# Editing a minibinder against an LRAT domain-containing protein

The target is an LRAT domain-containing protein from Rhizorhabdus.

Target sequence: MLDVLGIQYPGGYYGSRRDLSGVKLADTTVNVFSDMAGGFGHAGIAVGDNPSTGFYPVEPGVGSATGFVPGEIRRDDMSRPHRSYRLPTTPAQEAAIRQSMAEHAADEYNLFLNNCLSWVRARMKDGGVDTAPAFWPNGFIETQRPWIK

Starting binder: IREEIAALDRVAREDRAQLRAYRRHARDTGSPGAIAFYRRERRLYRIMVRLYRAYRASLVRRLRAQ

Structure prediction before any mutation:
Amino acid sequence: MLDVLGIQYPGGYYGSRRDLSGVKLADTTVNVFSDMAGGFGHAGIAVGDNPSTGFYPVEPGVGSATGFVPGEIRRDDMSRPHRSYRLPTTPAQEAAIRQSMAEHAADEYNLFLNNCLSWVRARMKDGGVDTAPAFWPNGFIETQRPWIK
Amino acid sequence: IREEIAALDRVAREDRAQLRAYRRHARDTGSPGAIAFYRRERRLYRIMVRLYRAYRASLVRRLRAQ
């Protein structure tokens, strides 16, 4: 099946799901917004049926490039161009991810050490869901493909 | 401050290792898509390295001012 976003890779498309040992699943979805942050991109997360949310600096600007600034969870603007990467997850994994998100809602933002992508990846890892590391959001989906690992 | 410098250096090493993995994959497959992806990631990495160096330099200055 052709992906609606033109992505040919099984991990970053709509329509098909990866099963986890026959368990009926909701998905955890990473949404990558390509036109944000001057080409750096943004990554947000939709856990199960939750809206996509991400980790943002409270105030935009360059301060996060040389230090920690206040961060916050914010609903993503799904009207912006984006691509989605869906991972099958169990209810237990989803609950753990949500709890980690709540525990880290007041973290400080840093472009290198705790940005939108690294925050999302850390929350997923706390829920037992591993991802391959990427430099920044716009390379995340391509990095997850088995041929890059 | 010292810990922050160390964390930045770890991130920089991990990113360079990942860029090398992208290069190896592109070289091994010869795929135009993999080559294009590697070239895009290399360009962005070069931009981010400049930002990383500026941040690191600011931390070193702050450490020495203590």

All structures here are predicted, and every judgment of binding is computed from them rather than measured.

## The middle of the binder helices

What does D15→N do in the binder's helix 1?

Prediction: The candidate ranks level with the start, which remains the current lead. Aspartate and asparagine both rest against target F135, so the charge seems to matter little. Elsewhere, binder I47 reaches target F40 while a few other contacts drop away.

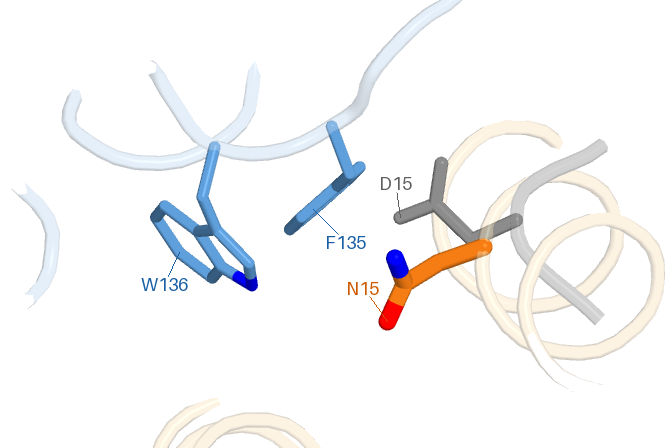
D15→N beside target F135 and W136, with the old side chain gray, the new one orange and target residues blue. In every panel, a dashed line is a polar contact in that particular model; a bond that most other predictions lack is treated as absent in the text.

How does A21→D, also in helix 1, compare?

Prediction: The calculation sees little difference, and the lead stands. Neither side chain holds a lasting contact with the target. Neighboring binder Y22 loses its contact with target F135 and its hydrogen bond to T143, at no evident cost.

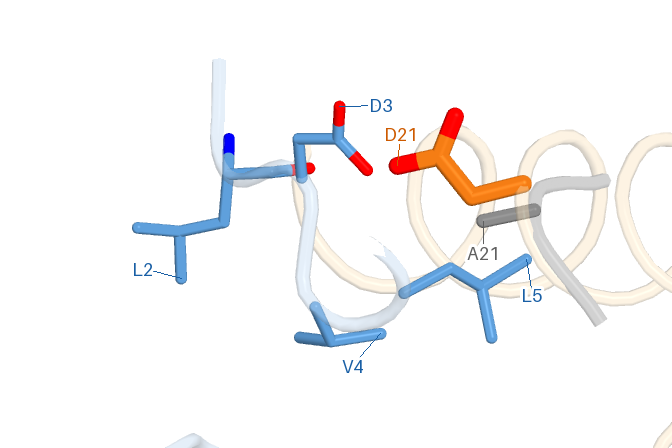
A21→D with target L2, D3, V4 and L5.

What happens when D15→N/F37→T/E41→W changes both helices?

Prediction: This candidate ranks higher and becomes the current lead, carrying all three edits forward. Binder N15 stays on target F135, while T37 gives up the phenylalanine's contacts with target G139 and E142. Binder E41 lay against target F135 and W136, hydrogen-bonding to the latter; W41 spreads across W136, G139, E142, T143 and W147. The pose shifts, and binder Q18 gains a hydrogen bond to the target F135 backbone. A broad ring plausibly suits this surface, but the helix 2 edits are not tested separately, so neither gets sole credit.

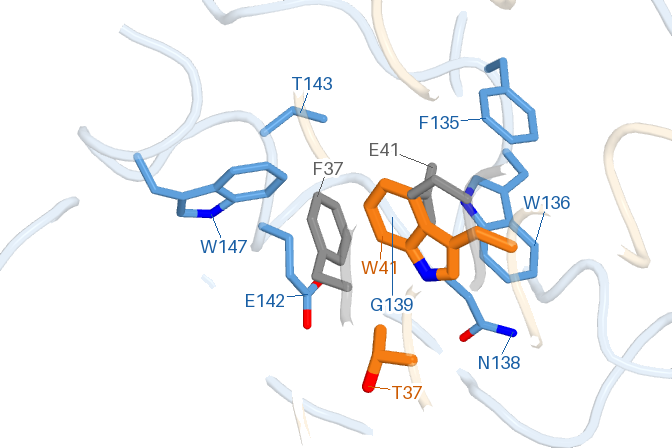
E41→W and F37→T near target W136, G139, E142, T143 and W147.

## Helix 1 and the patch around target F112

How does the current lead respond to E4→R/Y22→I/L51→M?

Prediction: The candidate scores far below it. Binder position 4 still touches target F68, I22 loses the tyrosine's contact with target W147, and M51 in helix 2 adds target L111 to its contact with F112. Binder W41 and Y55 also lose target E142 and A65, respectively. The drop cannot be assigned to one edit.

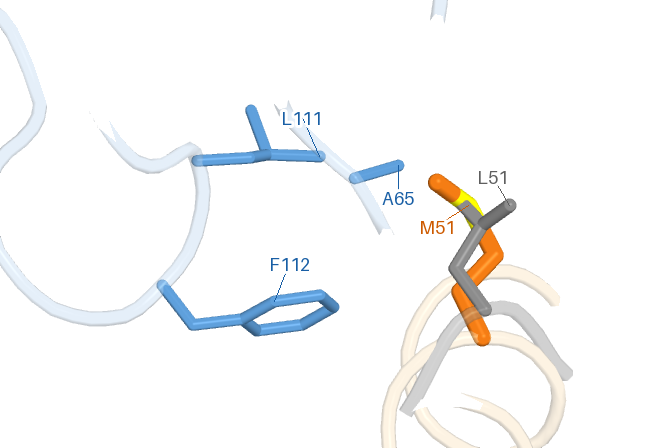
L51→M beside target A65, L111 and F112.

What comes of enlarging helix 1 side chains with A7→L/L8→F/H25→F?

Prediction: The combination is strongly disfavored by the calculation. In the lead, binder A7 grazes target L113, L8 sits on F112 and H25 on W147. The candidate has no reliable placement on the target, so its contacts cannot be read. Crowding is possible, but the cause is unresolved.

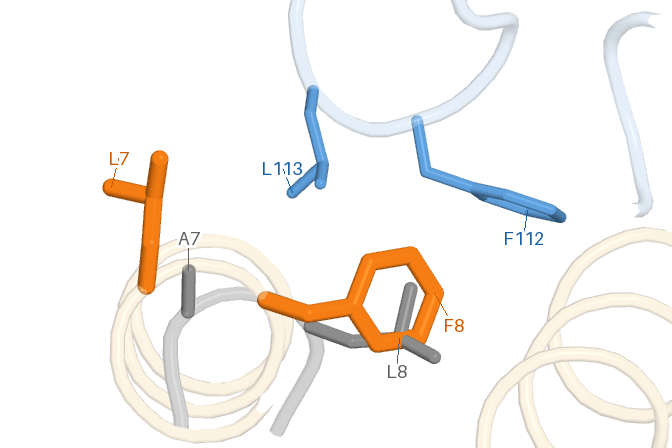
L8→F and A7→L near target F112 and L113.

How does Q18→Y fare in helix 1?

Prediction: It ranks worse than the current lead. Binder Q18 hydrogen-bonds to the target backbone at P133 and F135 and lies against A134 and T143. Tyrosine trades all of this for contact with target I148. A slim, flexible amide probably meets the loop's backbone in a way that a rigid ring cannot.

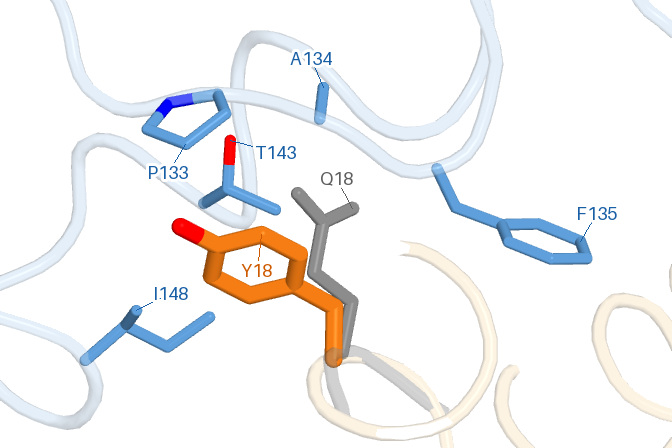
Q18→Y with target P133, A134, F135, T143 and I148.

What is the effect of Y52→N in helix 2?

Prediction: The candidate underperforms the lead in silico. Both side chains touch target F112, so the contacts alone do not explain it. A small polar amide probably covers that phenyl ring less well than tyrosine does.

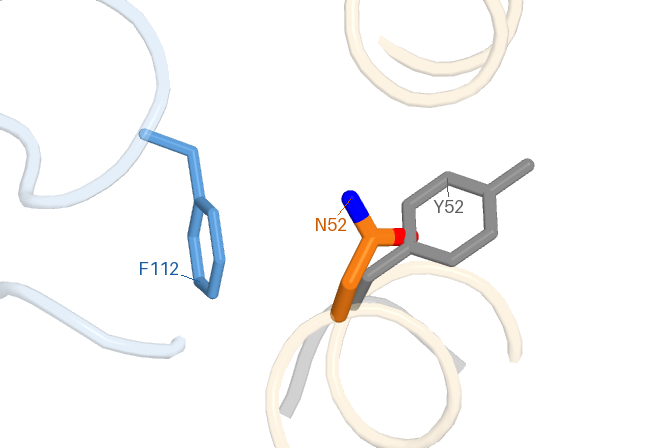
Y52→N beside target F112.

What does E4→R do by itself?

Prediction: It ranks lower than the lead, though less severely than when combined with Y22→I/L51→M. The charge reverses, yet position 4 stays against target F68. Farther off, binder H25 loses target W147, and binder Y55 no longer packs against target N110. No local contact accounts for the decline.

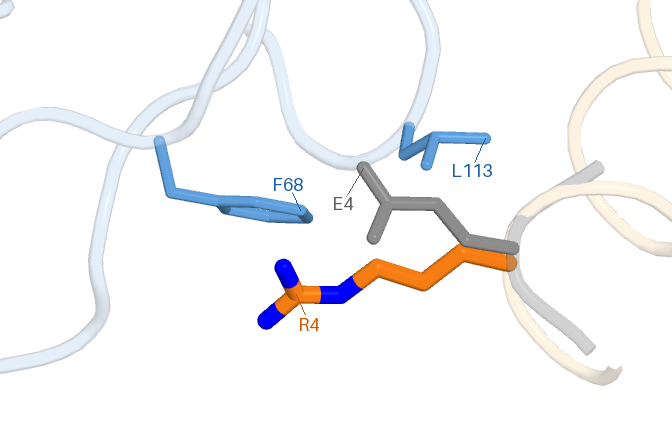
E4→R near target F68 and L113.

Where does A7→M/Q18→M/L51→V rank?

Prediction: It ranks far below the lead. The edits replace binder A7 at the edge of target L113, Q18 on the P133–F135 backbone and L51 on F112, and the resulting pose is too uncertain to interpret. Methionine cannot reproduce glutamine's hydrogen bonds, which fits the Q18→Y result, but either other edit could contribute.

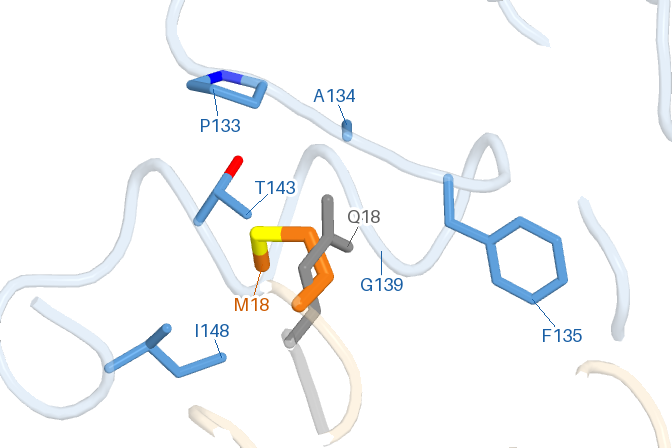
Q18→M with target P133, A134, F135 and T143.

Does H25→W in helix 1 change the ranking?

Prediction: The candidate scores about the same, and the lead is kept. Tryptophan rests on target W147 as histidine does, and binder Y45 picks up target F135. A larger ring here brings no apparent benefit.

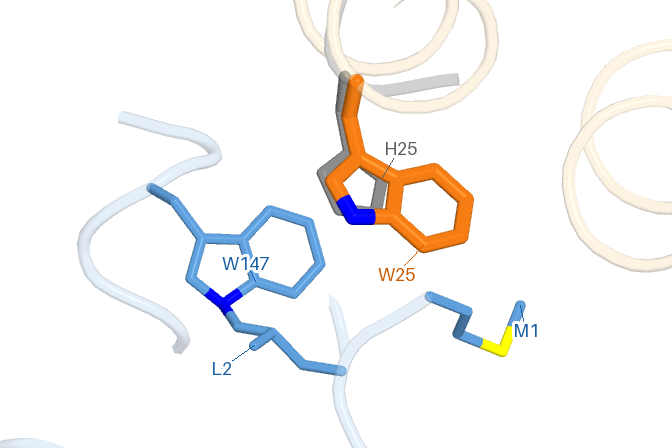
H25→W with target M1, L2 and W147.

What about V11→L in the same helix?

Prediction: This edit is disfavored by the calculation. Binder V11 only brushes target F112 and L113, whereas leucine settles against F112, and binder Y45 again reaches target F135. The added contacts do not explain the lower rank; the longer side chain may fit awkwardly in the available space.

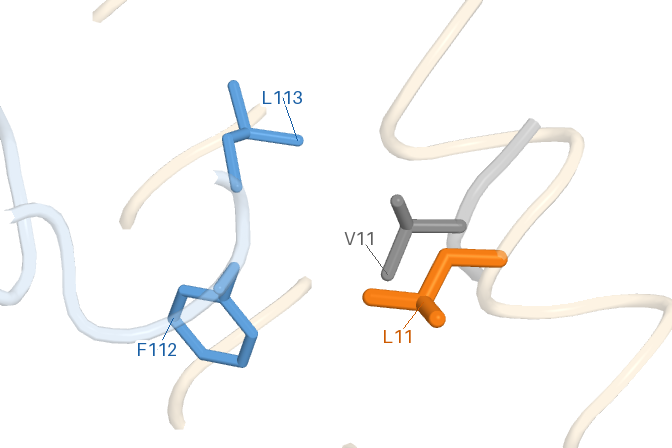
V11→L beside target F112 and L113.

## Helix 2 against the target loops

How does E4→Y/R40→N/Y55→F compare with the current lead?

Prediction: It ranks much worse. Binder position 4 stays on target F68, and position 40 still only grazes W136. Binder F55 keeps target A65, T66, G67 and N110 but loses F112 and, lacking a hydroxyl, the hydrogen bond to N110. Binder W41 also leaves target E142. The missing bond is a plausible cause, though it is not isolated.

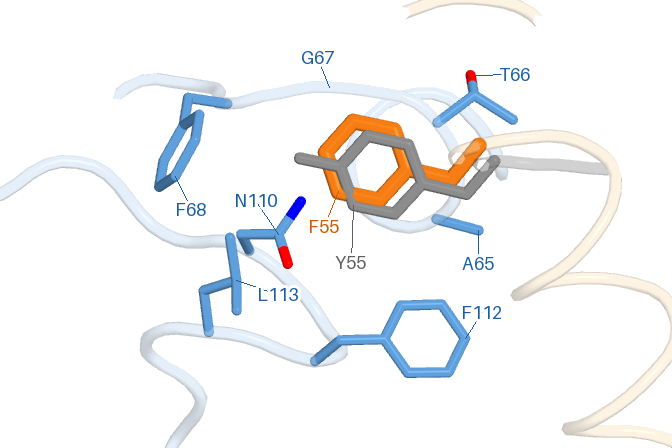
Y55→F among target A65, T66, G67, N110 and F112.

What follows from Y55→W alone?

Prediction: The candidate underperforms the lead in silico by a wide margin. Tryptophan keeps target T66, G67, N110 and F112 and adds L113, but loses A65. Its hydrogen bond goes to the T66 backbone instead of N110. Both replacements for binder Y55 lose the N110 bond, suggesting that this site suits tyrosine's combination of ring size and hydroxyl.

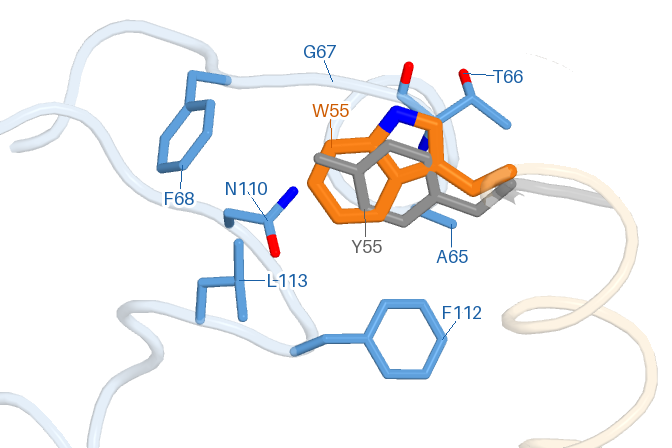
Y55→W among target T66, G67, N110, F112 and L113.

What does the isomer swap L44→I do?

Prediction: It scores above the current lead and takes its place. Leucine touches target F40 and W136; isoleucine touches F135 and W136. Binder Q18 and Y45 also come to pack against target F135, and binder R40 against W136. With size and hydrophobicity essentially unchanged, branching nearer the backbone probably gives a better fit to these two rings.

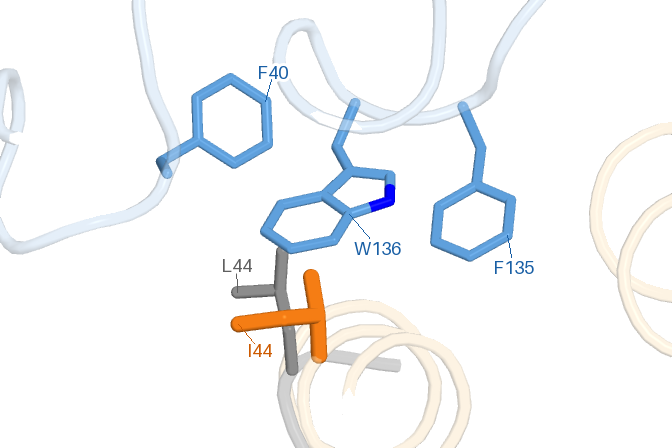
L44→I beside target F40, F135 and W136.

## Helix 1 near target E142 and W147

How does H25→D fare on the lead carrying I44?

Prediction: The two rank about equally, so H25 stays. Aspartate loses the contact with target W147, while target E142 gains a salt bridge from binder R40 and a hydrogen bond from binder W41. These changes may offset each other, although H25→W also suggests that position 25 has little influence.

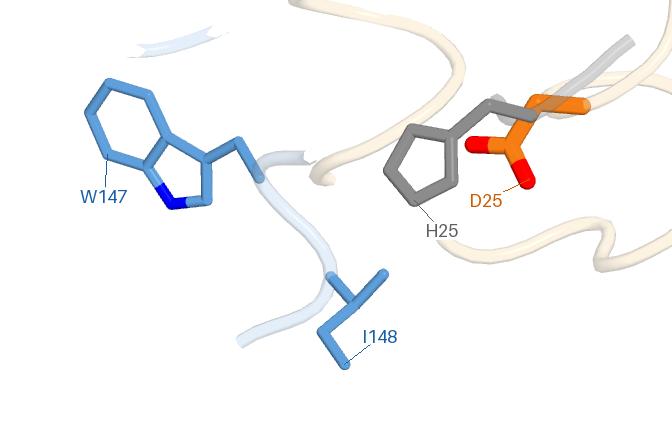
H25→D near target W147 and I148.

What is the result of Y22→R?

Prediction: The candidate outperforms the current lead in silico and replaces it. In that lead, binder Y22 rests on target I148; arginine instead hydrogen-bonds to the backbone of target E142. Binder R40 forms a salt bridge with E142, and binder V11 and W41 gain target F112 and A134, respectively. Binder Q18 loses its bond to target P133, and W41 its packing against E142. A long, positive hydrogen-bond donor plausibly suits this acidic spot, offering what the earlier I22 could not.

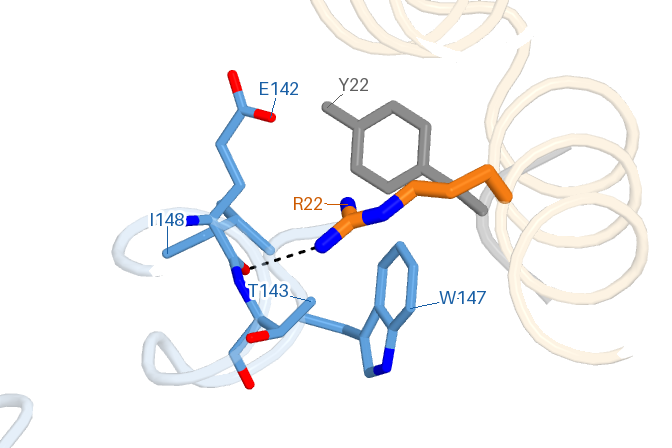
Y22→R with target E142, T143, W147 and I148.

## What the target wants from a binder

The best design carries D15→N/Y22→R/F37→T/E41→W/L44→I. It ranks far higher than the start, and its interface is predicted with confidence.

Final binder: IREEIAALDRVARENRAQLRARRRHARDTGSPGAIATYRRWRRIYRIMVRLYRAYRASLVRRLRAQ

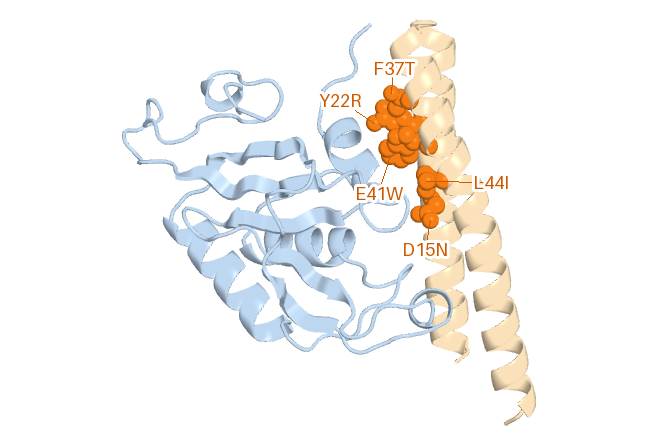
The whole final complex, with the target pale blue, the binder pale orange and side chains that differ from the start as orange spheres.

The predictions favor well-fitted nonpolar cover over two aromatic patches. Around target F135 and W136, this comes from binder W41, I44 and Y45, with tryptophan supported only as part of a combined edit. Around target F112, it comes from binder L8, V11, M48, L51 and Y52, with valine preferred to leucine at 11 and tyrosine to asparagine at 52.

The favored polar contacts are specific: binder Q18 bonds to the target F135 backbone, Y55 to target N110, and R22 to the backbone of target E142, whose side chain pairs with binder R40. Binder positions 15, 21 and 25 tolerate the single edits tried.

The calculations argue against arginine at binder position 4, tyrosine at 18 and tryptophan at 55. Extra bulk at 7 and 8 also warrants caution, though it appears only in combinations. Overall, they favor matching shape and well-placed hydrogen bonds over simply enlarging side chains.